# A Nanobody Against a Cyanobacterial DUF1311 Protein

An arginine projected from a helix at the heart of the binding site, where the starting nanobody met it with aliphatic side chains and a hydrogen-bonding tyrosine. It belonged to the target, a DUF1311 domain-containing protein from Synechococcus sp. HK01-R.

Target sequence: MRQLLIVGALALVPQPAAAQPARIQCPGATTPQMRYCAAKSWEQSDAQLRQKVGKRLMEQWHEATKALCSYAYAPYKDGTIYPQMVVGCDDRLNRALLKEFRRRASP

Starting nanobody (VHH): QVQLQESGGGLVQAGGSLRLSCAVSGITVSDAVMYWYRQAPGKQRELVAIILTDRHKYYADSAKGRFTISRDNTKNTVYLQMDNLKPEDTAVYYCNAFGDTGEYWGQGTQVTVSS

All structures and binding effects described here were inferred by computation, not observed in experiments. Residues are numbered sequentially along each chain, without an antibody scheme. Each candidate was compared with the parent sequence, meaning the best design up to that point.

## The glycines of CDR3

The first candidate carried G99D, replacing a CDR3 glycine that grazed the target's Ile24 and Tyr36. This mutation was expected to lower affinity sharply. No reliable bound arrangement emerged, perhaps because the loop needed glycine's small size or backbone freedom.

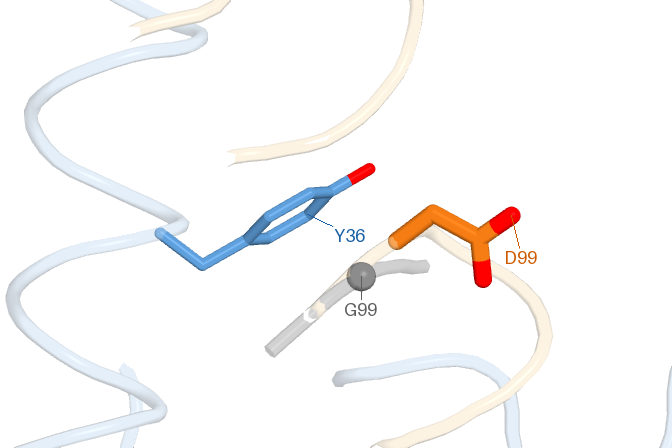
G99D beside target Tyr36, with the old residue in gray, the new one in orange and the target in blue. Dashes in these pictures mark polar contacts in a single prediction; the text goes by what most predictions agree on, which may be fewer bonds.

G102A added a methyl group to another CDR3 glycine, which lightly brushed the target's Ile24. In a word, the prediction was worse, and by a wide margin. The binder could not be placed with confidence. Since the glycine made so little contact, a change in loop shape was a plausible cause.

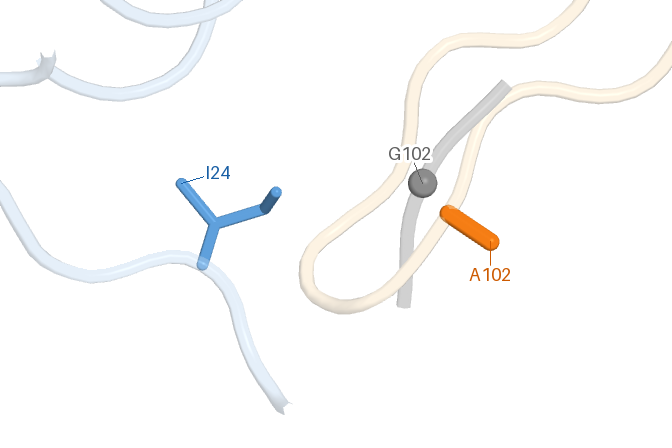
G102A overlaid on the parent's pose, near target Ile24.

## The CDR2 edge and the CDR3 loop

Y58F removed the hydroxyl from a CDR2 tyrosine lying against the target's Tyr82 and Pro83. Relative to the parent sequence, predicted binding improved. The phenylalanine kept both contacts and also reached the target's Val86, suggesting that a plain ring suited this largely nonpolar patch. Y58F was carried forward.

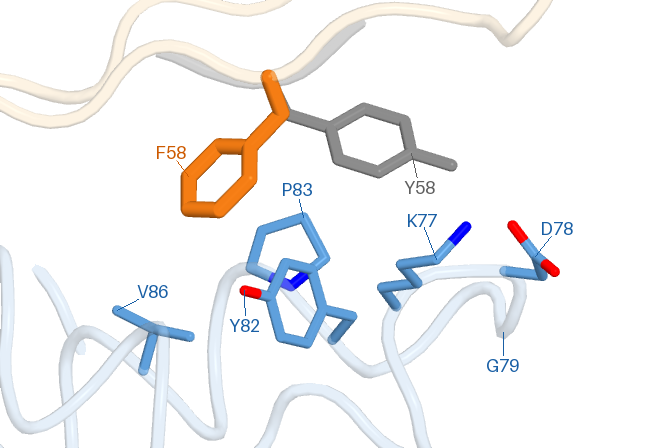
Y58F with target Tyr82, Pro83, Val86 and the Lys77 to Gly79 stretch.

G99D was tried on the new parent sequence, where the glycine still skimmed the target's Ile24 and Tyr36. It yielded a looser predicted binder. The aspartate gained no real contact, and binder Asp100 lost its backbone hydrogen bond to target Ile24, which pointed to a displaced loop. Farther away, binder Thr53 left the target's Ala39 and Glu43, while binder Arg55 came near the like-charged target Arg50.

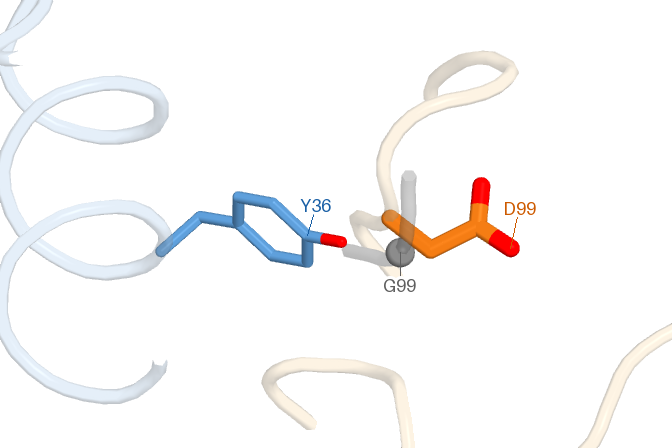
G99D next to target Tyr36.

F98G deleted a CDR3 ring nestled among the target's Ile24, Pro32, Gln33 and Tyr36. The mutation was expected to reduce affinity greatly. No dependable complex was obtained. Glycine probably left this hollow between loop and helix empty, and it may also have made CDR3 too flexible.

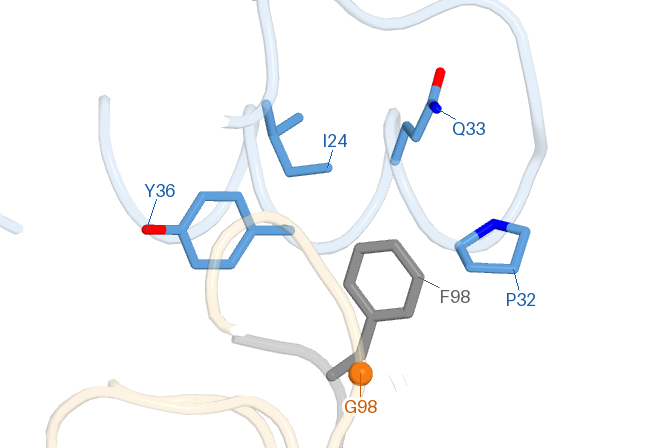
F98G superimposed on the parent's pose, among target Ile24, Pro32, Gln33 and Tyr36.

## The target's helical face

The next candidate combined R55S and F58L in CDR2. Binder Arg55 had rested on the target's Trp42 and His62 and formed a salt bridge with its Asp90, while binder Phe58 covered target Tyr82, Pro83 and Val86. The computed verdict was much worse, and the binding geometry was uncertain. Losing the long cation, the flat ring or both could have been responsible.

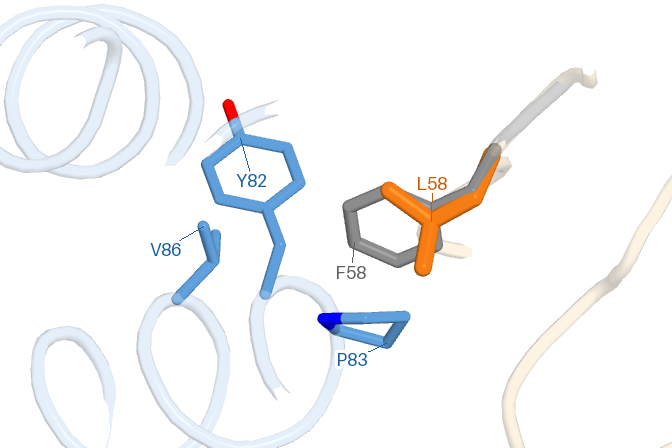
F58L, from the double mutant laid onto the parent's pose, with target Tyr82, Pro83 and Val86.

I50A shortened a CDR2 isoleucine that made only glancing contact with the target's Arg35 and Pro83. Against the parent sequence, predicted binding deteriorated severely, and no trustworthy placement was found. Such light contacts did not explain so large a loss, although the isoleucine may have braced neighbouring binder side chains.

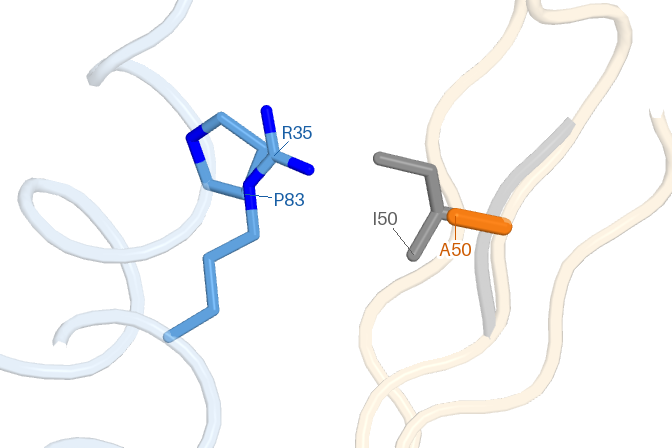
I50A overlaid on the parent's pose, beside target Arg35 and Pro83.

Y35F and F98L came together. The binder's Tyr35, in CDR1, had leaned on the target's Arg35 and hydrogen-bonded to it, and binder Phe98 had sat against target Ile24, Pro32, Gln33 and Tyr36. The pair yielded a far looser predicted binder, with no assured orientation. Phenylalanine lacked the hydroxyl for that hydrogen bond and leucine offered less surface than a ring, but the two effects could not be separated.

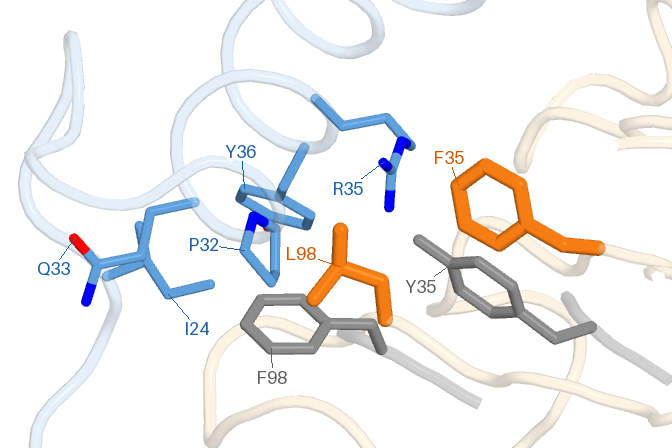
Y35F and F98L with target Ile24, Pro32, Gln33, Arg35 and Tyr36.

## CDR3 beside the target's Ile24

G99V and G102S replaced both CDR3 glycines, each of which grazed the target's Ile24, with Gly99 also brushing target Tyr36. Together they were expected to lower affinity steeply. The complex could not be modelled reliably. Either side chain might have crowded the loop or restricted its backbone.

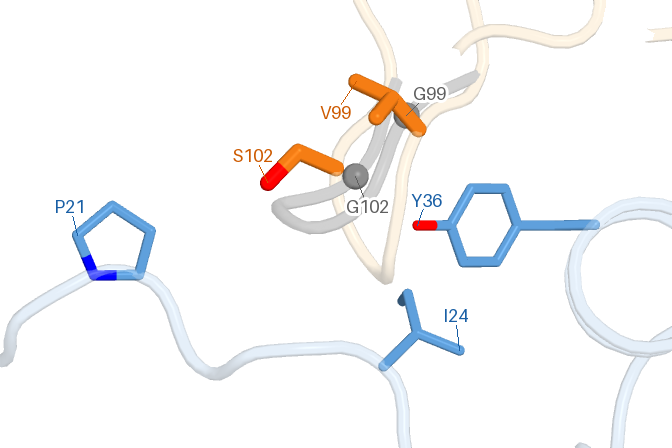
G99V and G102S set onto the parent's pose, near target Pro21, Ile24 and Tyr36.

G102P put proline in place of a glycine that just reached the target's Ile24. The prediction, in short, was far worse. No convincing bound structure appeared. Proline's ring constrains the backbone and removes its amide hydrogen, so it may have excluded a conformation open to glycine.

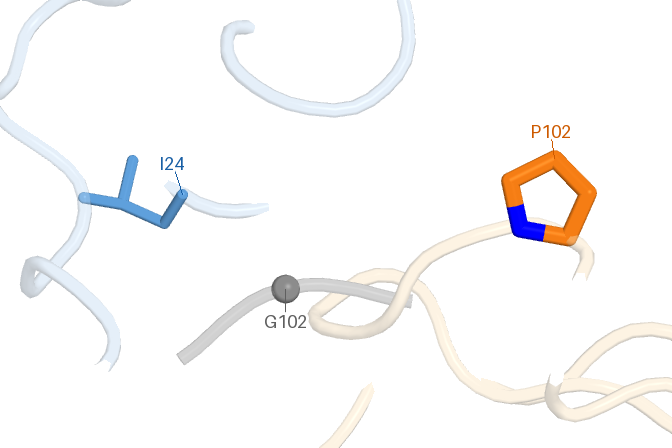
G102P superimposed on the parent's pose, beside target Ile24.

## The centre of the site and its CDR3 flank

L52Y enlarged a CDR2 leucine that, in this parent sequence, rested on the target's Val87. Modelled binding improved over the parent. The tyrosine lay against target Arg35, Ala39, Pro83 and Val87 and hydrogen-bonded to Arg35 and Gln84. A ring with a polar tip appeared to suit this mixed surface, and L52Y joined Y58F in the parent sequence.

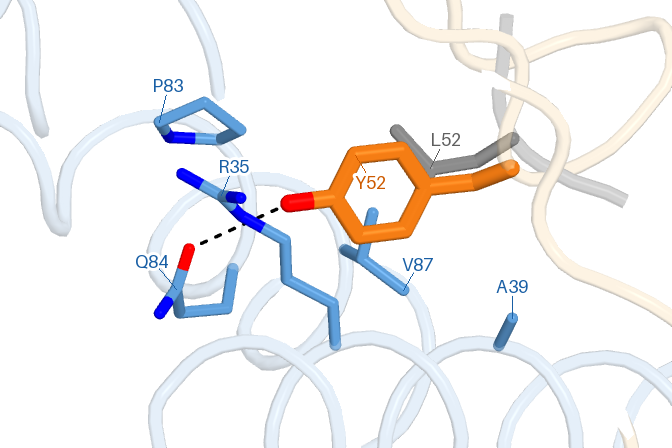
L52Y among target Arg35, Ala39, Pro83, Gln84 and Val87.

G99D was then applied to this background, again replacing slight contacts with the target's Ile24 and Tyr36. It gave a weaker predicted binder. The aspartate touched those residues just as faintly, and the backbone hydrogen bond between binder Asp100 and target Ile24 disappeared again. The repetition suggested that a side chain here pulled the neighbouring backbone out of register.

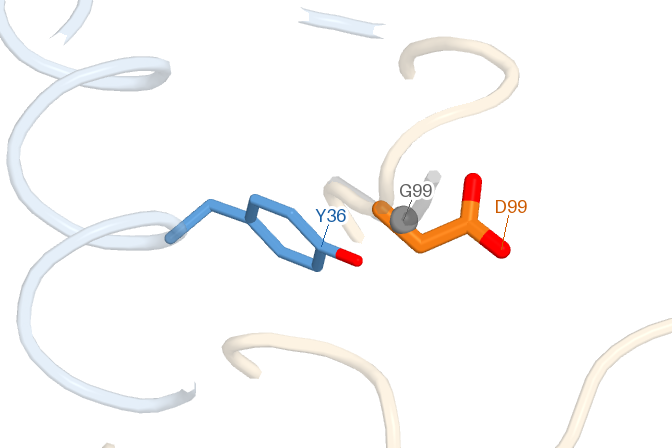
G99D shown with target Tyr36.

G102R introduced a long, charged side chain where glycine had skimmed the target's Ile24. It was expected to cut affinity heavily, and the binder's position was left unresolved. Alanine, proline and arginine had now all fared badly as single mutations here, which implicated the loss of glycine more than any one replacement's chemistry.

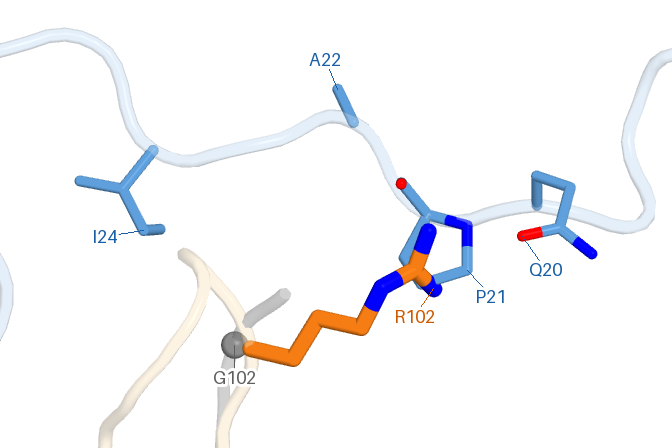
G102R overlaid on the parent's pose, with target Gln20, Pro21, Ala22 and Ile24.

D100I replaced the CDR3 aspartate that formed a salt bridge with the target's Arg23 and paired its backbone with that of target Ile24. The predicted result was decidedly worse, a large loss with no credible complex. Isoleucine could not supply the charge, and its branching may also have disturbed the backbone pairing.

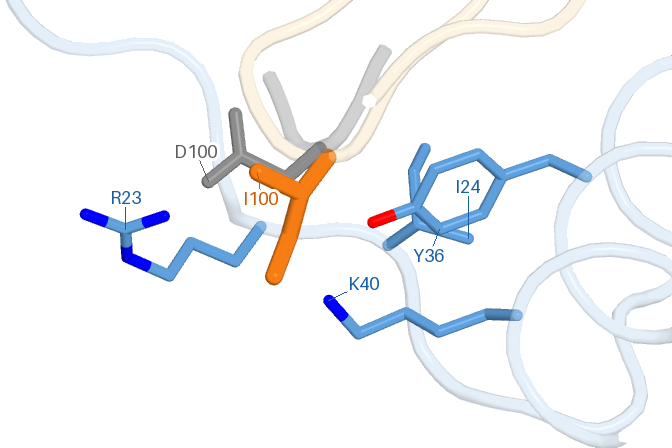
D100I laid onto the parent's pose, near target Arg23, Ile24, Tyr36 and Lys40.

## From the target's Trp42 to its Pro21 loop

H56F exchanged a CDR2 histidine that lay against the target's Trp42 and Val87 and hydrogen-bonded to its Asp90. Relative to the parent sequence, computed binding improved. The phenylalanine gave up the hydrogen bond but pressed against the same residues, so nonpolar packing seemed to matter more here.

Nearby contacts shifted too. Binder Ile50 settled onto target Pro83, and binder Arg55 gained hydrogen bonds to the target's Thr65 and His62 backbone. Binder Tyr52 lost its contact with target Pro83 and its hydrogen bonds to target Arg35 and Gln84. H56F was kept.

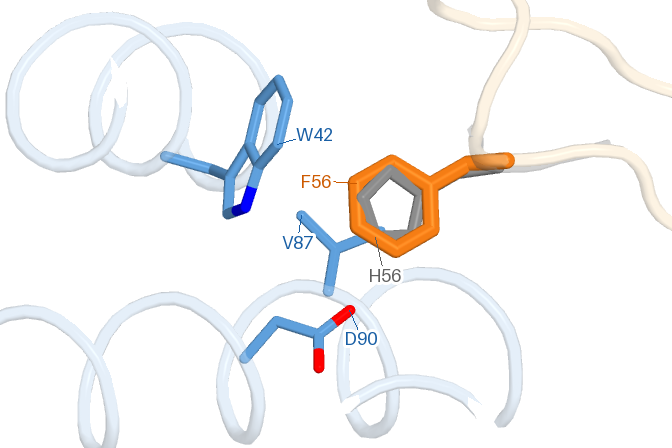
H56F with target Trp42, Val87 and Asp90.

Another candidate paired the reversion Y52L with T101F. By then the binder's Tyr52 rested only on target Ala39, and its Thr101, in CDR3, on target Pro21. The mutations yielded a tighter predicted binder.

The restored leucine met target Arg35, Pro83 and Val87, and the new ring spread over target Pro21, Ala22 and Arg23. Binder Val33 gained contact with target Arg35, and binder Thr53 with target Ala39, while binder Ile50 drew away from target Pro83. Binder Arg55 lost its bond to target Thr65 and traded packing against target Lys66 for a backbone hydrogen bond. Broader packing at either mutated position could have explained the gain, and both mutations entered the parent sequence.

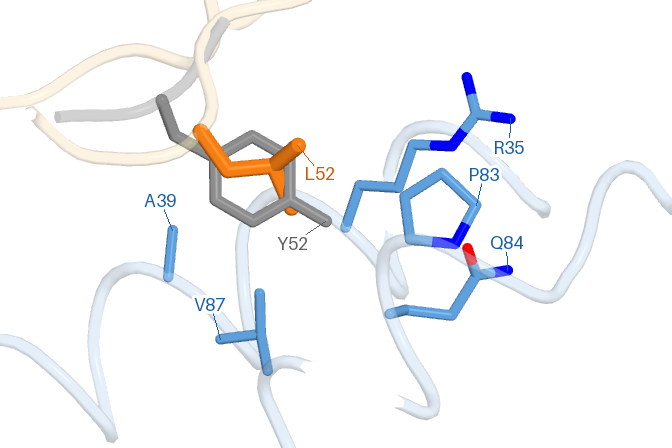
Y52L among target Arg35, Ala39, Pro83, Gln84 and Val87.

## The patches at the target's Tyr36 and Tyr82

V33I lengthened a CDR1 valine seated against the target's Arg35 and Tyr36. The mutation was expected to lower affinity. Isoleucine kept the same partners, so the contacts offered no explanation, though the space may already have been filled by valine.

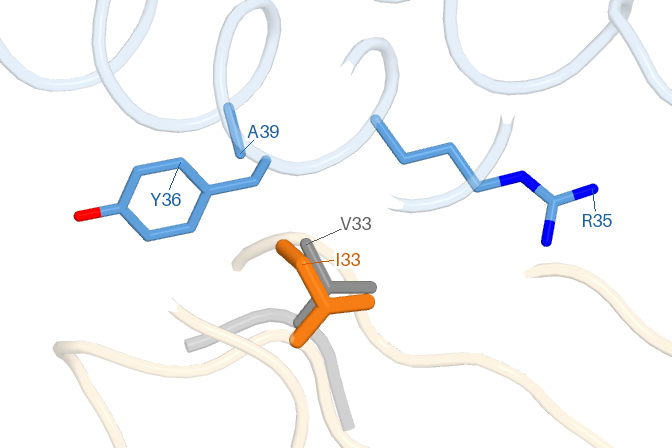
V33I beside target Arg35, Tyr36 and Ala39.

F58Y returned the hydroxyl to the CDR2 ring covering the target's Tyr82, Pro83 and Val86. In a word, the prediction was neutral, and the parent sequence stood. The tyrosine no longer reached Val86 and binder Leu52 lost target Val87, but binder Asp61 was no longer close to the like-charged target Asp78. These changes may have offset one another, and phenylalanine's earlier advantage apparently depended on the surrounding sequence.

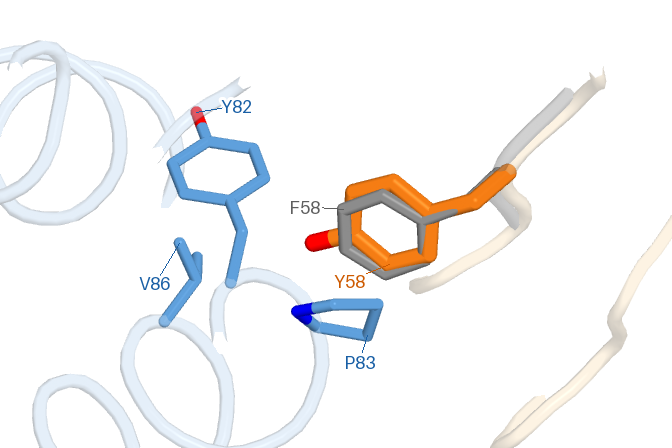
F58Y with target Tyr82, Pro83 and Val86.

## The interface as a whole

The best design differed from the start by H56F, Y58F and T101F. It was predicted to bind far better than the starting nanobody, and its interface was modelled with confidence.

Final sequence: QVQLQESGGGLVQAGGSLRLSCAVSGITVSDAVMYWYRQAPGKQRELVAIILTDRFKFYADSAKGRFTISRDNTKNTVYLQMDNLKPEDTAVYYCNAFGDFGEYWGQGTQVTVSS

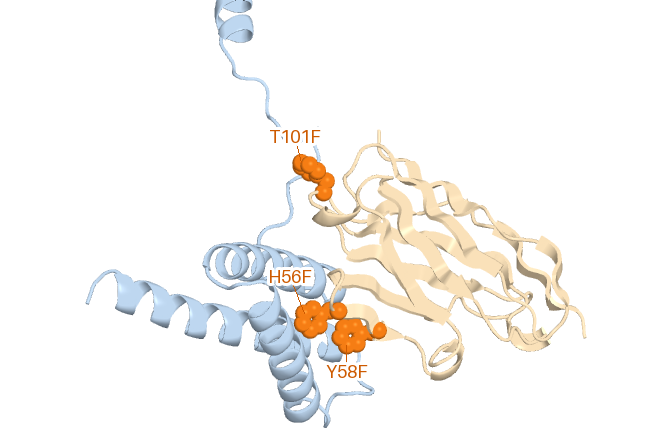
The final complex, with the target in pale blue, the binder in pale orange and the side chains changed from the start as orange spheres.

The predictions favored aromatic rings on the target's nonpolar patches. In the binder, that meant phenylalanine at 56 against target Trp42 and Val87, and at 98 between target Ile24 and Tyr36. Position 58 suited phenylalanine over target Tyr82 and Pro83, though tyrosine did about as well in the final background. Phe101 along the target's Pro21 loop was favored together with Leu52, while tyrosine at 52 had helped when the binder still carried His56.

The favored designs also retained the binder's polar anchors: Asp100 paired with target Arg23 and the Ile24 backbone, Tyr35 bonded to target Arg35, and Arg55 lying across target Trp42 and His62, finally with a salt bridge to target Glu59. Of these, only Asp100 was mutated alone. The final salt bridges from binder Asp31 and Arg71 to target Lys40 and Glu43, respectively, went untested.

The predictions argued against removing the binder's ring at 98 or charge at 100, enlarging Val33, trimming Ile50, or replacing Gly99 or Gly102. That isoleucine and those glycines hardly touched the target, yet they seemed to hold the contacting residues in place.